# Reshaping a minibinder against a Bacteroidia ABM domain-containing protein

The starting design is a 67-residue minibinder that rests its first two helices against the target, an ABM domain-containing protein from Bacteroidia. Every structure and binding effect described here is computed, and none is measured.

Target sequence: MIIRFVKLEIHPEHILDFKTFTSAEKEDIITFPGCSHLEVLQDVNNPSVFFTVSHWQSENALNQYRDSSFFQTNWKKVKLWFTAKPEAWSLSK

Starting design: SFAEHYLALLKKKKVPEVEYEFVQRVSNRKKAKAEAALKNGEGDEKETRKLIELINKMYKLLDEKVQ

Folding the sequences together gives this model.
């Protein structure tokens, strides 16, 4: 199992857009084969900072998701709201 | 929208097989929610019926891929 963390920094004027978008898309993302968990978390001290936490059965399942047109279309939209380069970690126990 | 995006890709035969299960599962959920909304009088009826129609077209193309 892979636990994927992604740190995002969102422009203050787009925080609500990001929260609305991710709330609407969360159910579809967790439906992707091999995904068993998804959380979108906001830093309590810096409202522009978000972490997505997702669980994937394998690195191959994660890669299929990230290569999908579904992910690419969503990413193309959300990256318009970034104020810094995203950071990501794929972790195992 | 999800339905418009994937319907266009399905018509062009450009949906990778690894995404078929995903497309099916999402479509099933969206159709079930849309049908419930119509029964309850919730949301925009015109847009909800349009979504159901798009999903039904997607199902036809997905079924042809199973053959």
């Amino acid at each position: 199992m892979i636990i994927r963390f992604v740190k995002l920094e969102i422009h203050p004027e787009h925080i609500l857009d990001f929260k609305t978008f991710t709330s609407a898309e969360k159910e579809d993302i967790i439906t992707f084969p091999g995904c068993s968990h998804l959380e979108v978390l906001q830093d309590v001290n810096n409202p522009s900072v978000f972490f997505t936490v997702s669980h994937w059965q394998s690195e191959n399942a994660l890669n299929q998701y990230r290569d999908s047109s579904f992910f690419q279309t969503n990413w193309k939209k959300v990256k318009l709201w970034f104020t810094a380069k995203p950071e990501a970690w794929s972790l195992s126990k | 929208s999800f339905a418009e995006h994937y319907l266009a890709l399905l018509k062009k035969k450009k949906v990778p097989e690894v995404e078929y299960e995903f497309v099916q599962r999402v479509s099933n959920r969206k159709k079930a929610k849309a049908e419930a909304a119509l029964k309850n009088g919730e949301g925009d009826e015109k847009e909800t019926r349009k979504l159901i129609e798009l999903i039904n077209k997607m199902y036809k193309l997905l079924d042809e891929k199973v053959q």

On binder helix 1, His5 and Tyr6 hydrogen-bond to target Ser69. On helix 2, Phe22 nestles among target Thr31, Phe32, Pro33 and Phe70, while binder Val18 and Glu19 meet target Gln64 and Ser68, respectively. Farther along, binder Arg29, Lys30 and Lys33 form salt bridges with an acidic patch, target Glu27 and Asp28.

Each design is made from the best design so far, initially this one.

## E19D, F22W and R29Y

Together, E19D, F22W and R29Y are a large predicted loss for binding. The binder can no longer be placed reliably, so its new contacts are unknown. Tyrosine lacks the charge that pairs binder Arg29 with the acidic patch, and tryptophan may crowd the site of binder Phe22, but the effects cannot be separated.

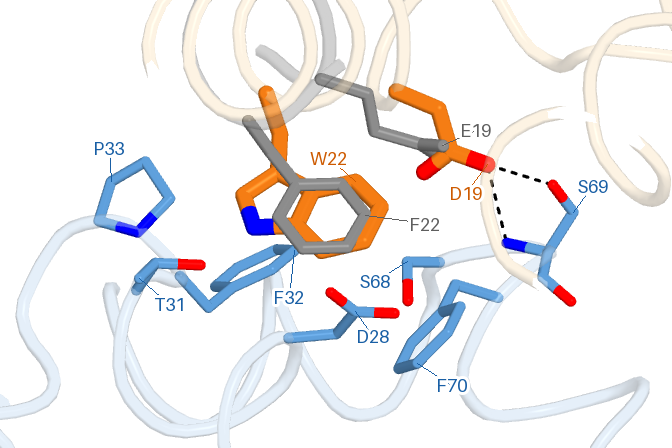
F22W and E19D beside target Asp28, Thr31, Phe32, Pro33 and Ser68 to Phe70, with old side chains gray, new ones orange and target residues blue. In every panel, a dashed line is a polar contact in that particular model; some don't hold up in repeat predictions, and the text doesn't count them.

## E19D

The model says E19D alone greatly weakens the interface. Binder Glu19 lies against target Ser68, whereas the aspartate variant finds no dependable placement. Aspartate keeps the charge but is one carbon shorter, which suggests that reach matters here, or that its lower helix propensity is costly.

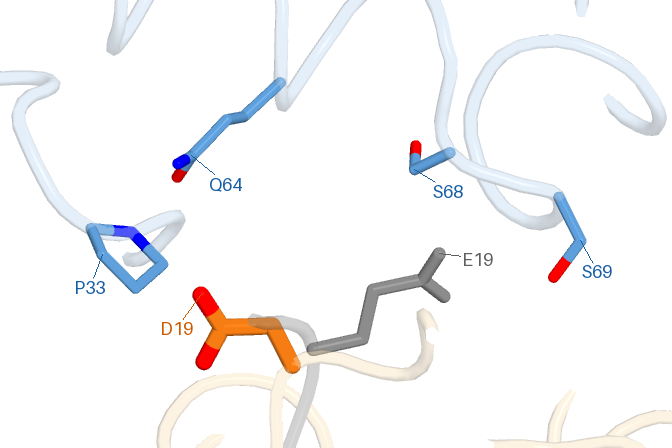
E19D with target Pro33, Gln64, Ser68 and Ser69.

## Y6V, V18G and V26H

In the modelled complex, the Y6V, V18G and V26H variant binds far less favorably than the starting design, and its position is uncertain. Valine lacks the ring and hydroxyl that binder Tyr6 offers target Ser69 and Phe70. Glycine removes the side chain touching target Gln64 and may loosen the helix, while histidine replaces a compact valine beside target Asp28 and Thr31. Any of these could contribute.

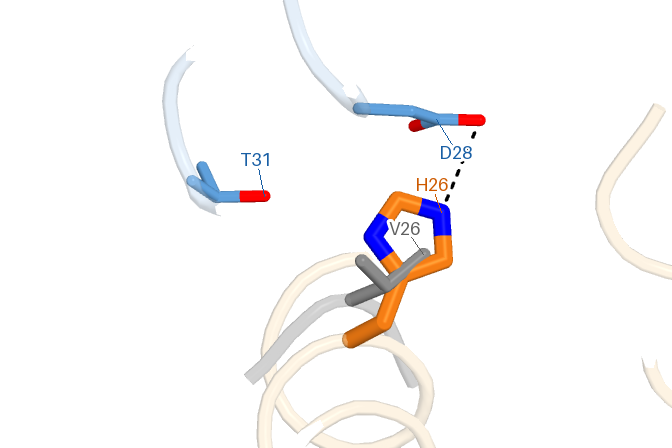
V26H with target Asp28 and Thr31.

## R25V and V26K

With R25V and V26K, the binder is expected to bind much less strongly. Both original residues touch target Thr31, and the variant has no trustworthy pose. Lysine near target Asp28 looks complementary, but any attraction may be outweighed by disturbed packing around the threonine.

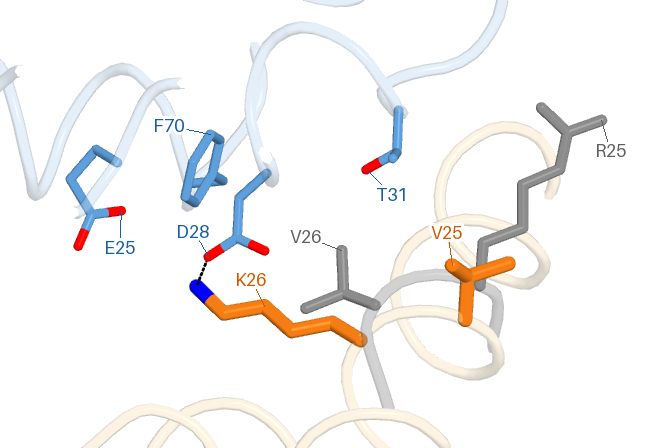
V26K and R25V with target Glu25, Asp28, Thr31 and Phe70.

## E19Y and F22V

For E19Y and F22V, the computed call on binding is strongly unfavorable. No clear binding arrangement emerges. Valine is probably too small to span target Thr31, Phe32, Pro33 and Phe70 as phenylalanine does, and tyrosine substitutes a bulky neutral ring for the acid beside target Ser68.

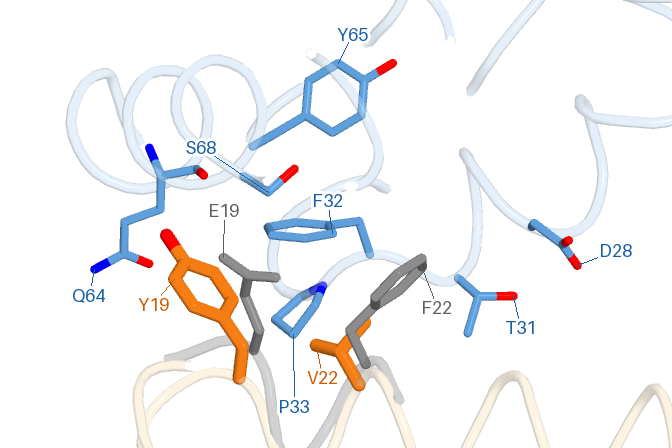
F22V and E19Y laid onto the earlier design's pose, near target Thr31, Phe32, Pro33, Gln64 and Ser68.

## H5K and E19N

When the binder takes on H5K and E19N, its predicted affinity falls steeply. The original residues meet target Ser69 and Ser68, but where their replacements sit is unresolved. Asparagine, like aspartate, shortens binder position 19, so lost reach is plausible, although the lysine may also hurt.

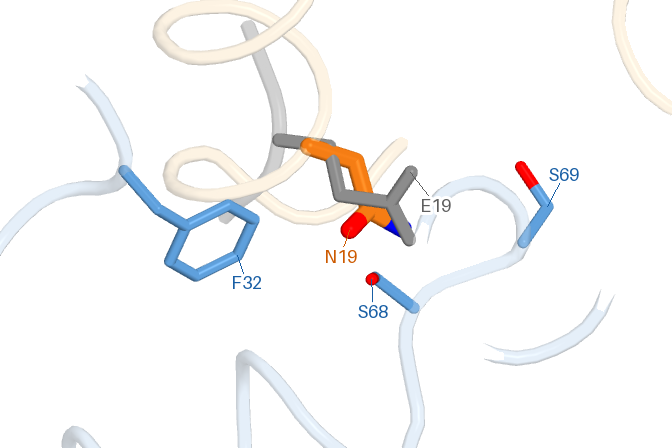
E19N laid onto the earlier design's pose, with target Phe32, Ser68 and Ser69.

## F22N

As predicted here, F22N is a major loss for binding. A small polar amide replaces the ring lying against target Phe32, Pro33 and Phe70, and the binder loses its well-defined placement. This isolated change suggests that binder Phe22 is a hydrophobic anchor, shielding nonpolar target surface from water.

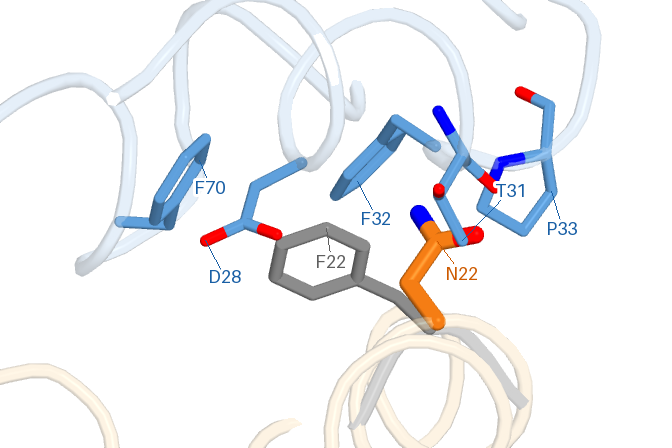
F22N laid onto the earlier design's pose, with target Asp28, Thr31, Phe32, Pro33 and Phe70.

## K30Q

According to the model, K30Q weakens the interface. The lysine's salt bridge with target Asp28 gives way to a glancing contact from neutral glutamine. Binder Lys33 also loses its bridge to target Glu27, and binder Glu21 leaves target Pro33. Positive charge at position 30 seems to help seat the helix. The starting design remains the best so far.

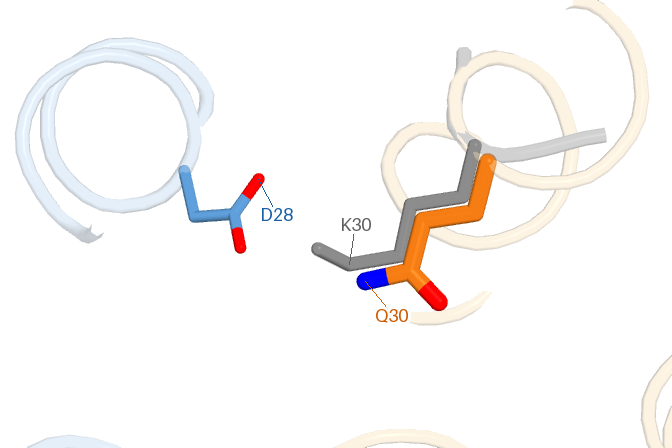
K30Q with target Asp28.

## A3L, L7A and K11S

In the computed complex, the A3L, L7A and K11S variant binds far more favorably than the best design so far. None of these helix 1 positions keeps a consistent hold on the target, before or after. Elsewhere, binder Val18 gains contact with target Phe32 and Pro33, binder Glu19 hydrogen-bonds to the backbone of target Ser69, and binder Val26 leaves target Asp28.

The helices may settle differently, but the contacts do not reveal which change is responsible. All three are carried forward.

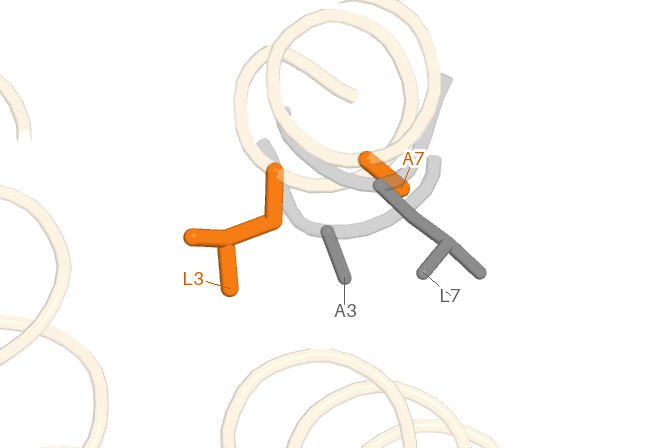
A3L and L7A, with no target residue close enough to draw.

## V23W

The V23W variant is predicted to bind more strongly, and the change is kept. Valine has no lasting target contact here, whereas the larger tryptophan reaches target Phe70. Binder Phe2 and Tyr6 give up their contacts with that residue, while binder His5 now lies against target Phe70 and Thr73 and hydrogen-bonds to target Asn74. The benefit probably combines new aromatic packing with this rearrangement.

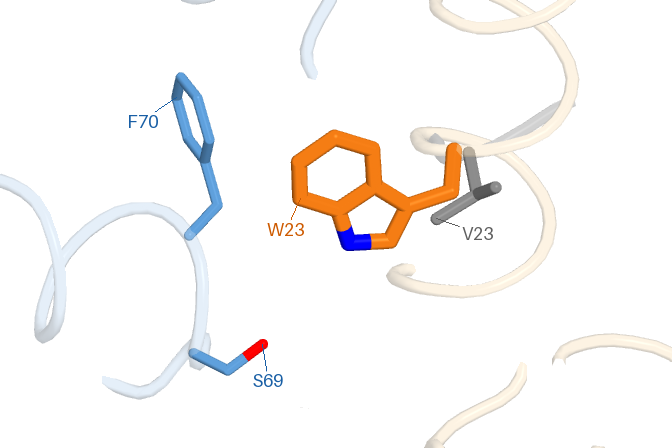
V23W with target Ser69 and Phe70.

## E19K and R29K

The modelled verdict on E19K with R29K is highly unfavorable for binding, and the variant cannot be positioned with confidence. Binder Glu19 by now hydrogen-bonds to both the side chain and backbone of target Ser69, and lysine cannot take over as an acceptor. R29K preserves charge but removes the flat guanidinium group, which may be what lets arginine engage target Glu27, Asp28 and Thr31 at once.

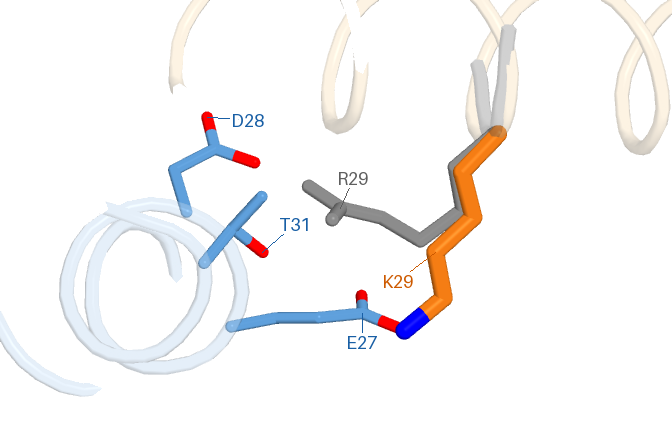
R29K laid onto the earlier design's pose, with target Glu27, Asp28 and Thr31.

## E4F and H5F

Through E4F and H5F, the binder's computed affinity drops sharply. Binder Glu4 only grazes target Thr73 and Lys77, but binder His5 is well engaged with target Phe70, Thr73 and Asn74. Neither phenylalanine maintains contact with the target. This partly polar surface appears to want hydrogen-bonding partners more than additional hydrophobic rings.

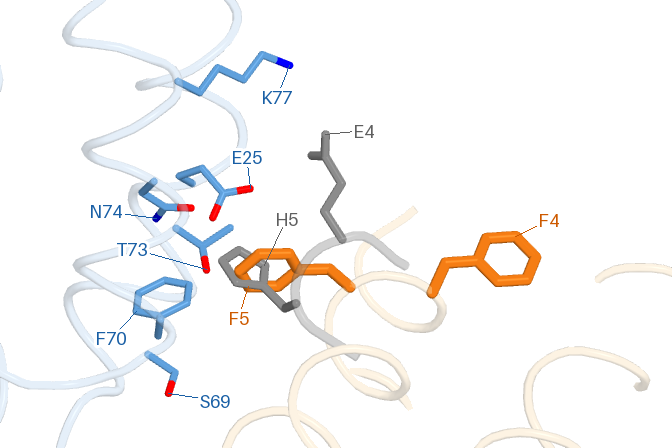
H5F and E4F near target Phe70, Thr73, Asn74 and Lys77.

## V18I, E21D and W23L

V18I, E21D and W23L amount to a heavy loss for predicted binding. Binder Ile18 retains target Gln64 but loses Phe32 and Pro33, binder Asp21 no longer reaches target Pro33, and binder Leu23 misses target Phe70.

Binder His5 also loses the contacts it gained with V23W, while binder Phe2 and Tyr6 return to target Phe70. That reversal suggests the tryptophan influences how helix 1 sits, though it cannot be assigned the whole loss.

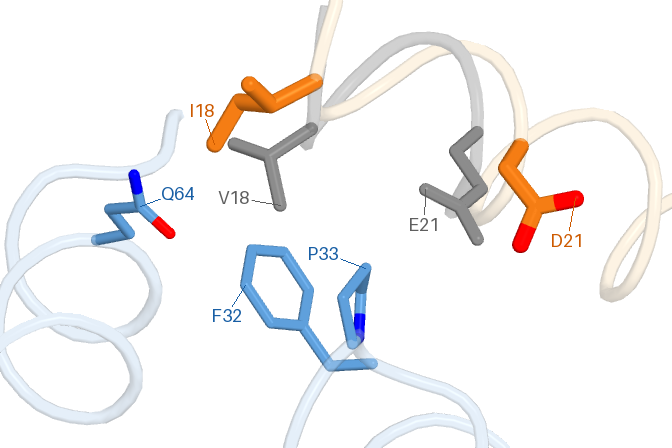
V18I and E21D with target Phe32, Pro33 and Gln64.

## H5M and K33T

The model has H5M and K33T weakening the interface severely. Methionine preserves the packing against target Phe70 and Thr73 but not the hydrogen bond to Asn74, and threonine forfeits the salt bridge to target Glu27. Either polar loss could matter, as could threonine's poorer fit in a helix.

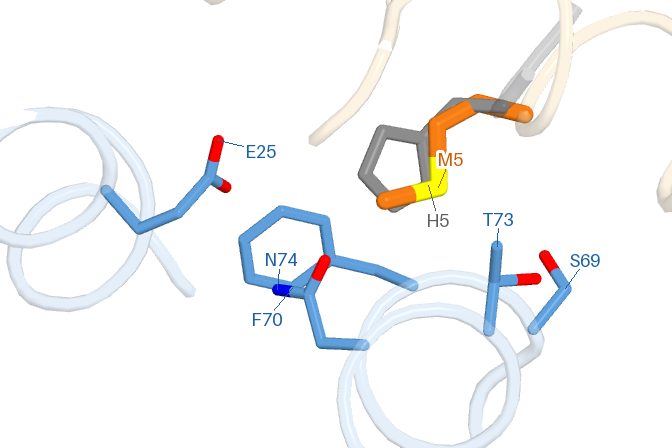
H5M near target Phe70, Thr73 and Asn74.

## A36K

In the predicted complex, the A36K variant binds about as favorably as the best design so far, and it is not kept. Neither alanine nor lysine engages the target from this part of helix 2. A new contact between binder Lys12 and target Ser69 brings no evident benefit.

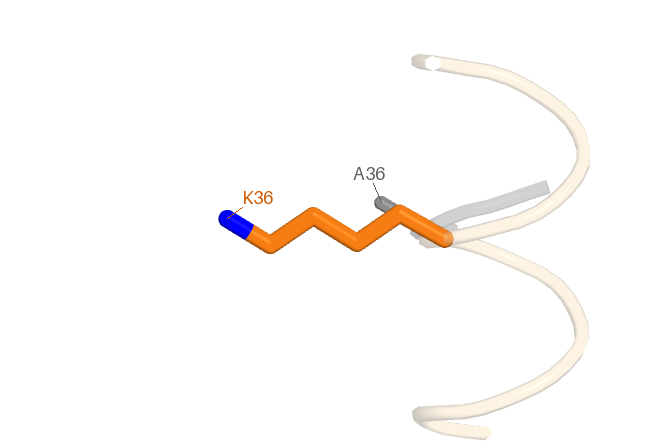
A36K, with no target residue near enough to show.

## K12L and E17R

With K12L and E17R, the binder is expected to bind more strongly, and both changes are carried forward. Binder position 12, in a loop, only brushes target Ser69 with either side chain, and position 17 on helix 2 makes no persistent contact.

Binder Glu19, however, gains packing against target Ser69 and a hydrogen bond to the backbone of target Phe70, while binder Glu21 leaves target Pro33. Better seating of Glu19 may explain the gain, but neither change is tested alone.

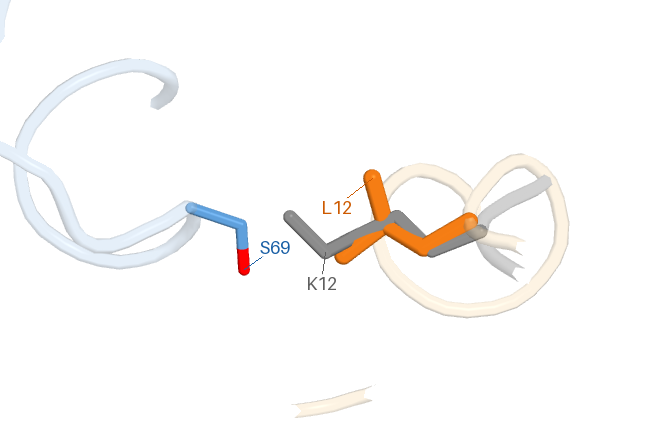
K12L with target Ser69.

## K33Y

For K33Y, the computed call on binding is neutral, so lysine stays. Tyrosine exchanges the salt bridge to target Glu27 for a hydrogen bond to the same residue. A long hydrogen-bond donor apparently suffices here, even without charge.

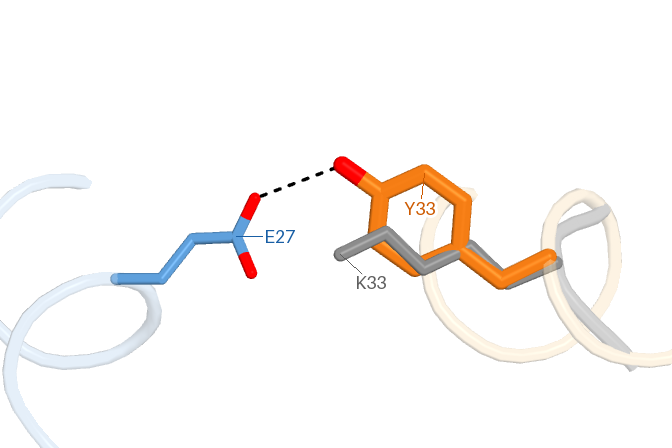
K33Y with target Glu27.

## The resulting design

The best design overall carries A3L, L7A, K11S, K12L, E17R and V23W. It is predicted to bind far better than the start, with a confidently modelled interface.

Final sequence: SFLEHYAALLSLKKVPRVEYEFWQRVSNRKKAKAEAALKNGEGDEKETRKLIELINKMYKLLDEKVQ

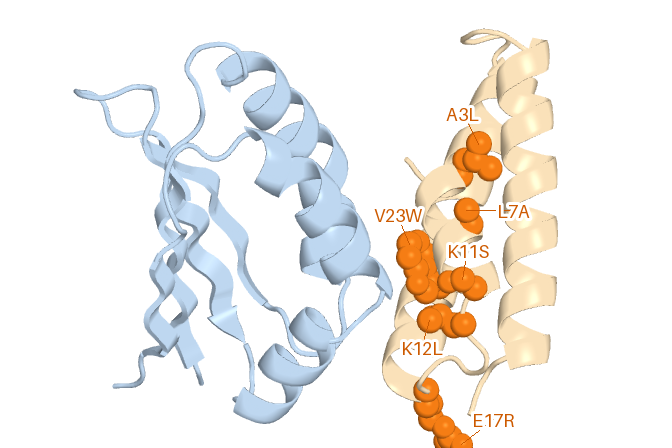
The whole final complex, with the target pale blue, the binder pale orange and side chains that differ from the start as orange spheres.

## What this target wants from a binder

The predictions favor an aromatic center, with binder Phe22 against target Phe32, Pro33 and Phe70, supported by binder Trp23 and compact Val18. Beside it, they favor a full-length glutamate at binder position 19 to reach the backbone of target Ser69 and Phe70. Binder His5 combines packing with a hydrogen bond to target Asn74, although it is never changed alone.

Opposite target Glu27 and Asp28, the favored binder residues are positively charged Arg29 and Lys30, with direct evidence for the lysine, while position 33 accepts lysine or tyrosine. Positions with little or no target contact also deserve exploration, since they may improve how the interface sits.

The predictions argue against shortening binder Glu19, making Phe22 small and polar, or neutralizing Lys30. Less certainly, because the evidence comes from combined changes, they also discourage replacing binder His5, Val18, Arg25, Val26 or Arg29.